# Refining a nanobody against a phage protein

The target is a phage protein, or possibly one domain of it. The site is a mostly helical surface that mixes hydrophobic and aromatic side chains with several acidic ones.

Target sequence: MIELELKVEGKKKTFKQQDVSARAMRECIKFYEKAEKEELSDLDAIDAMIAIVADIFQDPAVTFDSILDGLSGNELVPVLQNVFEQMNDLGSDEKKQPSKKKK

Starting nanobody: QVQLVESGGGLVQAGGSLRLSCAASGFTRSINALNWFRRAPGKEREFVAAIVVLGGSTFYTDSVQGRFTISRDHAKNTVSLQMNSLRPEDTAVYYCAARELRIGGTKYYWGQGTRVTVSA

This is the structural model for those sequences.
């Protein structure tokens, strides 16, 4: 289960997501592969992380814009990193994939 | 605090095999990949192999592709490098590294290294 707290319409709300969709997981994997290849600028990494977090939560209240609006400037990076840390914790439920050839 | 300890280095003849291991402790959820690097005498440290924690994708430098295999034992919290068909040019100190996801720059945690010598 993955959790995210945002300020929505002046109120703090905690969003919980039990299962991560195959689409969101695929985007996480692609993101980590790009990071390992050093193919992301800092801004591109932040924007990609926001987009992935919005895809993880299947709640229409969690969007790219609502994530940006629901966090203070000092909260953005730590909150994004925390969600990705929770994704890494899913290793107990995730099978290893076979090796991929480099393109 | 992340700590990495390599083992398994030694002297081996060309064509032989070695398996390196790296024991990780203090491993945080922010670690997104585990890597092997090597430094040959008089040269800069170079990338050898990586395994991405989420999904398990692997990457290799061209000179070791097909000969080296990186793997992770989740239960023992170790990463290994199986090195087959070794060549004298594989002689180096091999370092285990953990890559942390950080905005504003890549951060690596490094082991002390283990020496591999491949004799003709």
């Amino acid at each position: 289960m993955i959790e995210l707290e945002l300020k929505v319409e002046g109120k703090k709300k905690t969003f919980k997501q039990q299962d991560v969709s195959a689409r969101a997981m695929r985007e996480c994997i692609k993101f980590y592969e790009k990071a390992e290849k050093e193919e992301l600028s800092d801004l591109d990494a932040i924007d990609a992380m926001i987009a992935i977090v919005a895809d993880i939560f299947q709640d229409p209240a969690v969007t790219f814009d609502s994530i940006l609006d629901g966090l203070s400037g000092n909260e953005l990076v730590p909150v994004l990193q925390n969600v990705f840390e929770q994704m890494n914790d899913l290793g107990s439920d995730e099978k290893k994939q076979p090796s991929k050839k480099k393109k | 605090q992340v700590q990495l300890v390599e083992s398994g280095g030694g002297l081996v003849q060309a064509g032989g095999s070695l398996r390196l291991s790296c024991a990780a402790s203090g491993f945080t959820r922010s670690i997104n990949a585990l890597n092997w690097f090597r430094r040959a005498p008089g040269k800069e440290r170079e990338f050898v192999a990586a395994i991405v924690v989420l999904g398990g994708s692997t990457f290799y430098t061209d000179s070791v592709q097909g000969r080296f295999t990186i793997s992770r034992d989740h239960a023992k919290n170790t990463v290994s490098l199986q090195m087959n068909s070794l060549r004298p040019e594989d002689t180096a100190v091999y370092y285990c590294a953990a890559r942390e996801l950080r905005i504003g720059g890549t951060k690596y945690y490094w082991g002390q290294g283990t020496r591999v010598t491949v004799s003709a």

All structures and binding changes here are computed predictions, not measurements. Residues are numbered sequentially along each chain, not by an antibody scheme. Each candidate makes one substitution in the baseline, the best nanobody so far.

## S57H

S57, in the nanobody's CDR2, lies against target E33 and hydrogen-bonds to it. The predicted effect of S57H on binding is a probable impairment.

The candidate cannot be placed reliably on the target, so its contacts are unknown. A histidine ring may be too large for the space that serine occupies. S57 stays.

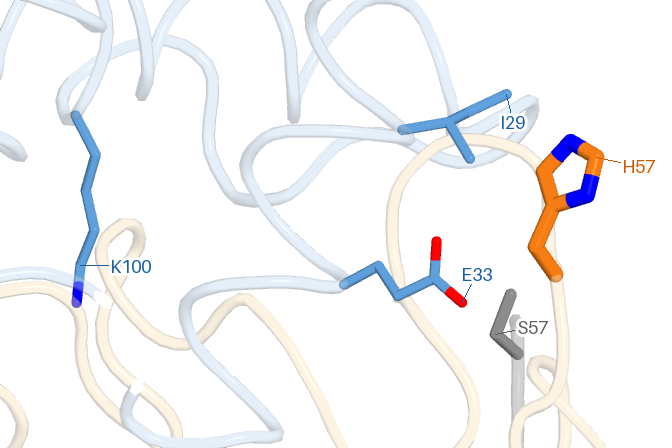
S57H near target I29, E33 and K100, with the old side chain in gray, the new one in orange and target residues in blue. In every panel, a dashed line is a polar contact in that particular model; the text counts only contacts that most of the models share.

## V52M

V52, also in CDR2, rests on target Y32 and E36. When it becomes methionine, the predicted outcome for binding is a decline.

Again, no dependable bound structure emerges. Short, branched valine plausibly fits where a longer, more flexible chain does not, and the baseline keeps it.

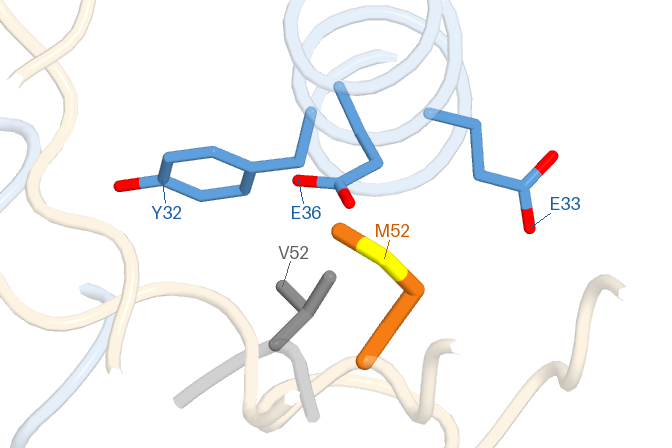
V52M with target Y32, E33 and E36.

## N35Y

N35 in CDR1 hydrogen-bonds to target E36. Should N35Y be made, recognition of the target is expected to deteriorate.

The binding geometry is uncertain, but the much larger tyrosine would probably struggle to reproduce asparagine's short-range hydrogen bond. The substitution is dropped.

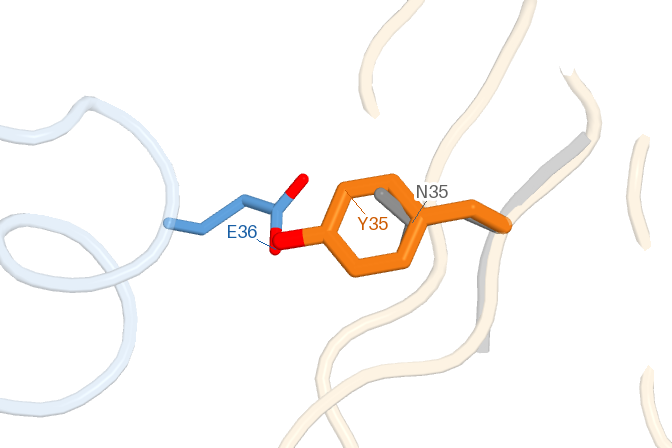
N35Y, overlaid on the earlier design's pose, beside target E36.

## R99K

R99 in CDR3 lies against target E36, forms a salt bridge with it and hydrogen-bonds to the backbone of target A35. For R99K, the prediction is a large improvement in binding.

K99 forms salt bridges with target E36 and E38 and hydrogen-bonds to the E36 backbone. The nanobody also shifts: its V53 meets target Y32, its N35 and A50 leave target E36, and its F59 leaves target E33. Lysine's compact charged tip may sit better between the glutamates than arginine's broad one, though the repositioning could also contribute. R99K enters the baseline.

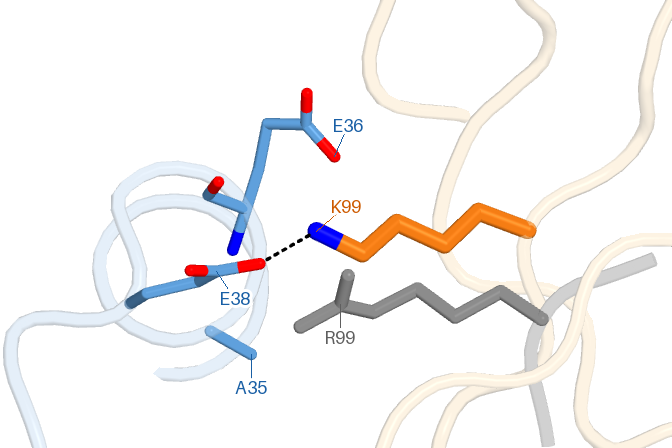
R99K with target A35, E36 and E38.

## N32L

In this baseline, N32 of CDR1 hydrogen-bonds to the backbone of target Y32. It is changed to leucine, and the computed outcome for binding is an improvement.

L32 nestles against target Y32, A35 and E36. An aromatic ring, a methyl group and the carbon stem of a glutamate all offer nonpolar surface, and covering it likely outweighs the lost hydrogen bond. The baseline becomes N32L/R99K.

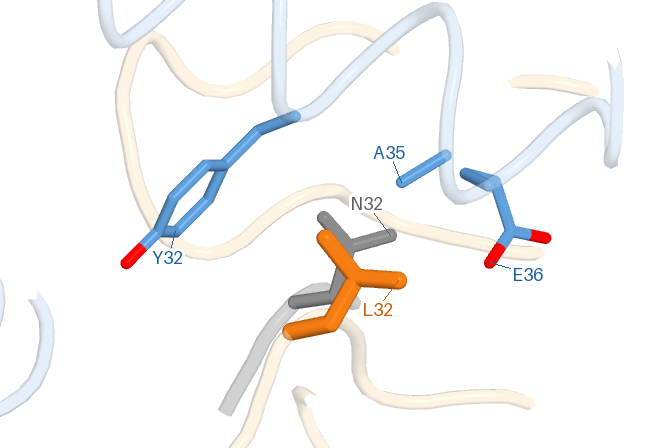
N32L with target Y32, A35 and E36.

## S30Y

S30 in CDR1 sits against target E85. With S30Y, recognition is predicted to deteriorate sharply.

Y30 keeps that contact and adds a hydrogen bond to target E85, so the contacts do not explain the loss. The ring's bulk may be hard for this loop to accommodate. S30 is retained.

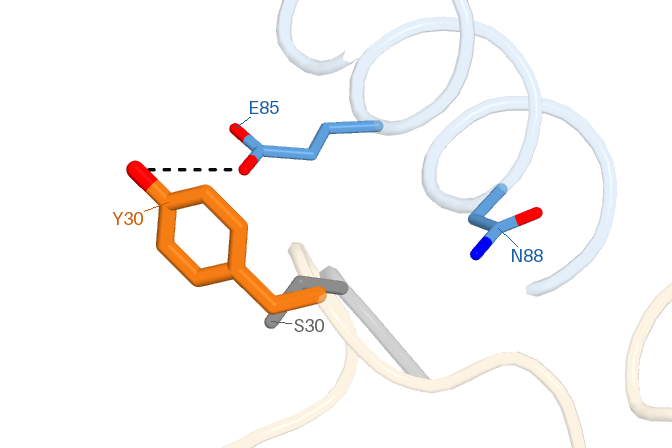
S30Y with target E85 and N88.

## L32Q

The nanobody's L32 covers target Y32, A35 and E36. The forecast for L32Q is a severe impairment of binding.

Q32 touches target A35 and hydrogen-bonds to E36 but leaves Y32. Nanobody L101 also loses target Y32, and K99 loses its salt bridge to target E38. The new hydrogen bond appears to be poor compensation for nonpolar packing, so leucine stays.

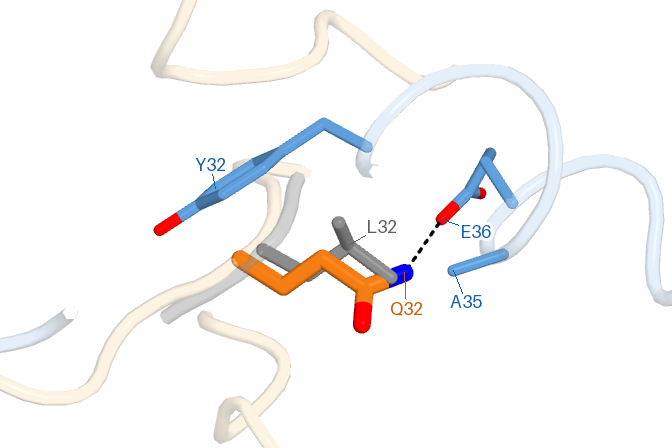
L32Q with target Y32, A35 and E36.

## L54I

L54 in CDR2 contacts target C28, I29 and Y32. Isoleucine takes its place, and predicted binding is essentially unchanged.

I54 meets the same residues. The nanobody shifts, bringing its F27 and I31 against target L90 and its I103 against target A45, without net benefit. Either isomer seems to satisfy this hydrophobic patch, and the baseline keeps L54.

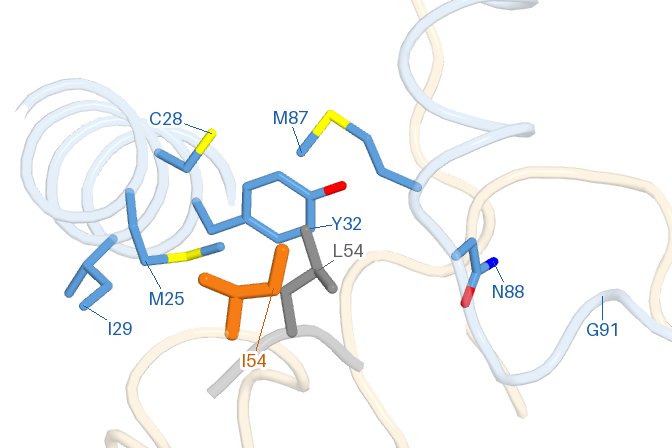
L54I with target M25, C28, I29, Y32, M87, N88 and G91.

## I103Y

I103 in CDR3 lies among target D42, I46, M49 and V77. Should it become tyrosine, recognition is expected to weaken.

Y103 keeps target D42, I46 and V77 but loses M49, while nanobody S30 no longer rests on target E85. A flat ring may match this surface less well than a branched aliphatic chain. I103 remains.

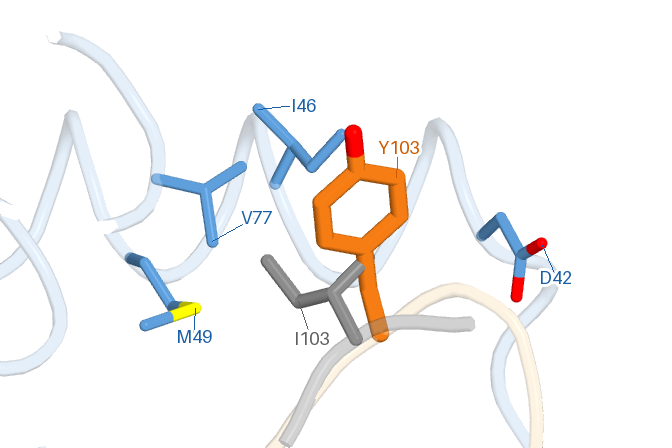
I103Y with target D42, I46, M49 and V77.

## A33S

A33 in CDR1 only grazes target E36. The modelled effect of A33S on binding is a probable improvement.

S33 hydrogen-bonds to that glutamate. The added hydroxyl likely helps by giving a nearby polar group a partner with very little extra bulk. The baseline becomes N32L/A33S/R99K.

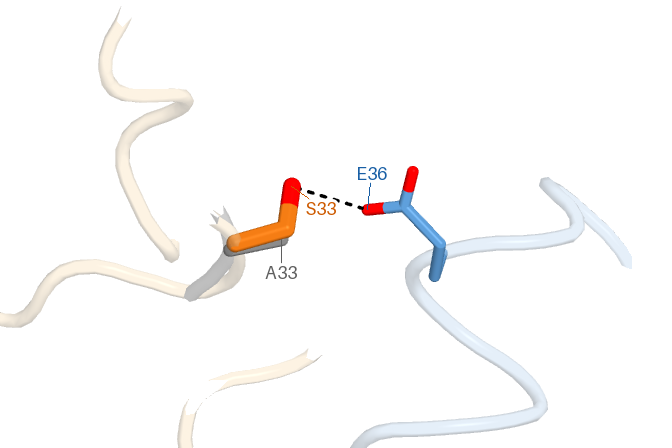
A33S beside target E36.

## I103F

Nanobody I103 now touches target D42, A45, I46, M49 and V77. It is replaced by phenylalanine, and the predicted result is a decline in binding.

F103 keeps all these neighbours and adds target Q81, so lost contacts are not the explanation. Since tyrosine also falls short, ring shape is a likelier problem than tyrosine's hydroxyl. Isoleucine is kept.

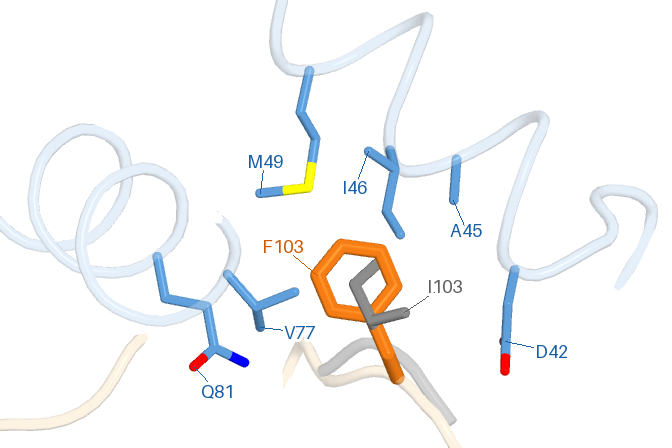
I103F with target D42, A45, I46, M49, V77 and Q81.

## G55L

G55 in CDR2 makes only glancing contact with target I29. If G55L is made, modelled recognition deteriorates.

L55 does settle against target I29, but nanobody S57 loses its packing against target E33. Glycine may allow a loop conformation that leucine disturbs, and it stays in the baseline.

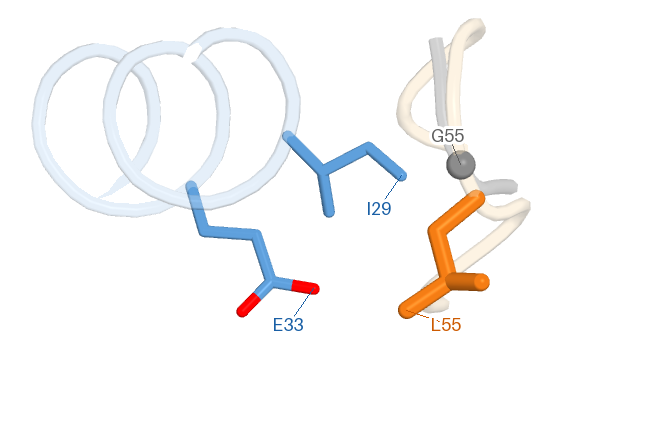
G55L with target I29 and E33.

## L32Y

Nanobody L32 still rests on target Y32, A35 and E36. For L32Y, the prediction is a probable impairment of binding.

The new tyrosine reaches the same residues, but the nanobody moves. Its R29 gains contact with target E85 and a salt bridge to target D89, while its V53 and L101 lose target Y32 and its K99 loses the bridge to target E38. The larger ring seems to displace neighbours that leucine leaves in place. L32 is retained.

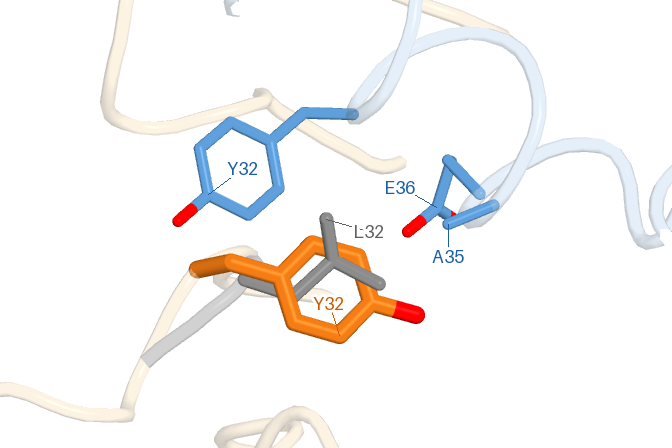
The nanobody's L32Y with target Y32, A35 and E36.

## K99N

K99 in CDR3 forms salt bridges with target E36 and E38. When it becomes asparagine, the computed outcome is a steep decline in binding.

N99 scarcely reaches target E36. Backbone hydrogen bonds appear from nanobody R29, I31 and L101 to target E85, N88 and Q81, respectively, but apparently cannot make up for lysine's charge and length. The candidate is set aside.

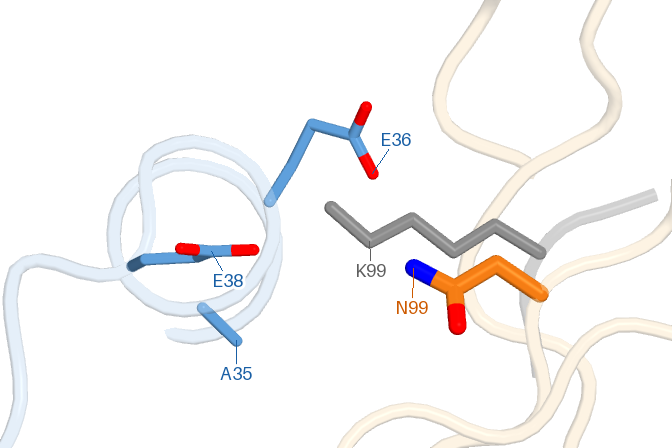
K99N with target A35, E36 and E38.

## K99L

The same nanobody lysine, paired with target E36 and E38, is changed to leucine. With K99L, recognition is expected to deteriorate greatly.

The complex is too uncertain to interpret. Leucine cannot form salt bridges, so the result is consistent with a need for positive charge here. K99 stays.

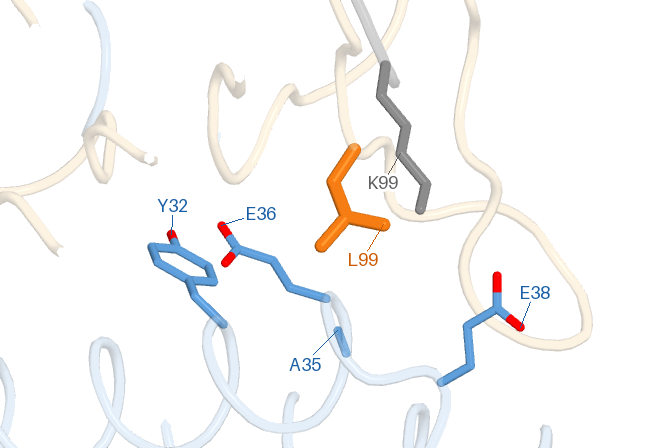
K99L with target Y32, A35, E36 and E38.

## S30G

Nanobody S30 now hydrogen-bonds to the backbone of target F84 and lies against target E85. In predicted binding, S30G is probably a wash.

G30 only brushes target E85 and N88, while nanobody I31 and I103 gain backbone hydrogen bonds to target N88 and Q81, respectively. These may offset the loss. Taken with S30Y, this suggests that small size matters more here than serine's hydroxyl. The baseline is unchanged.

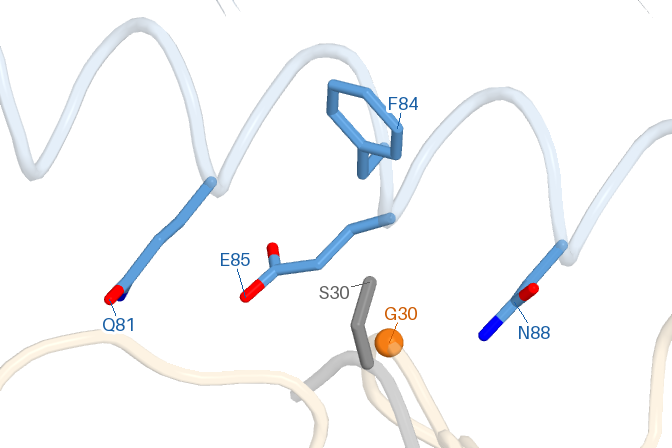
S30G with target Q81, F84, E85 and N88.

## N32L/A33S/R99K

The best design carries N32L/A33S/R99K. It is predicted to bind far better than the starting nanobody, and its interface is modelled with confidence.

Final sequence: QVQLVESGGGLVQAGGSLRLSCAASGFTRSILSLNWFRRAPGKEREFVAAIVVLGGSTFYTDSVQGRFTISRDHAKNTVSLQMNSLRPEDTAVYYCAAKELRIGGTKYYWGQGTRVTVSA

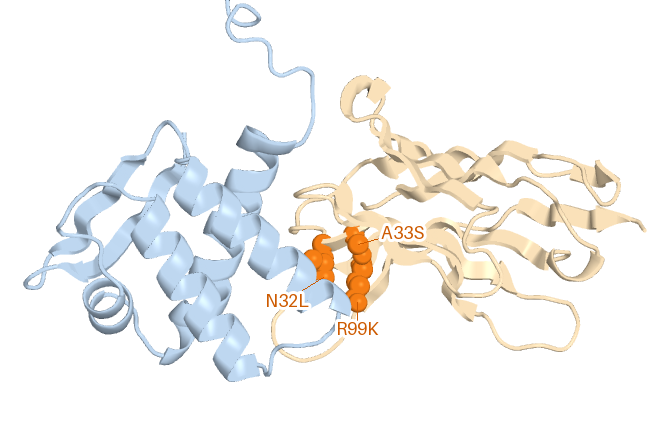
The whole final complex, with the target in pale blue, the nanobody in pale orange and the N32L/A33S/R99K side chains as orange spheres.

## What this target wants from a binder

The predictions favor well-placed polar partners for the target's glutamates. Lysine at nanobody position 99 pairs with target E36 and E38, and does far better than arginine, asparagine or leucine. Serines at positions 33 and 57 supply hydrogen bonds to target E36 and E33, respectively.

They also favor aliphatic side chains on the nonpolar surfaces. Around target Y32, that means leucine at nanobody position 32, valine at 52, and leucine or isoleucine at 54, alongside the untested V53 and L101. Isoleucine at 103 suits the patch around target I46, M49 and V77.

On the nanobody, the predictions argue against removing the charge at 99, placing a polar amide at 32, or adding bulk: aromatic rings at 30, 32, 35, 57 and 103, methionine at 52 and leucine at 55 all fare worse. An extra contact alone is a poor guide, and the favored side chains match their patch in both size and chemistry.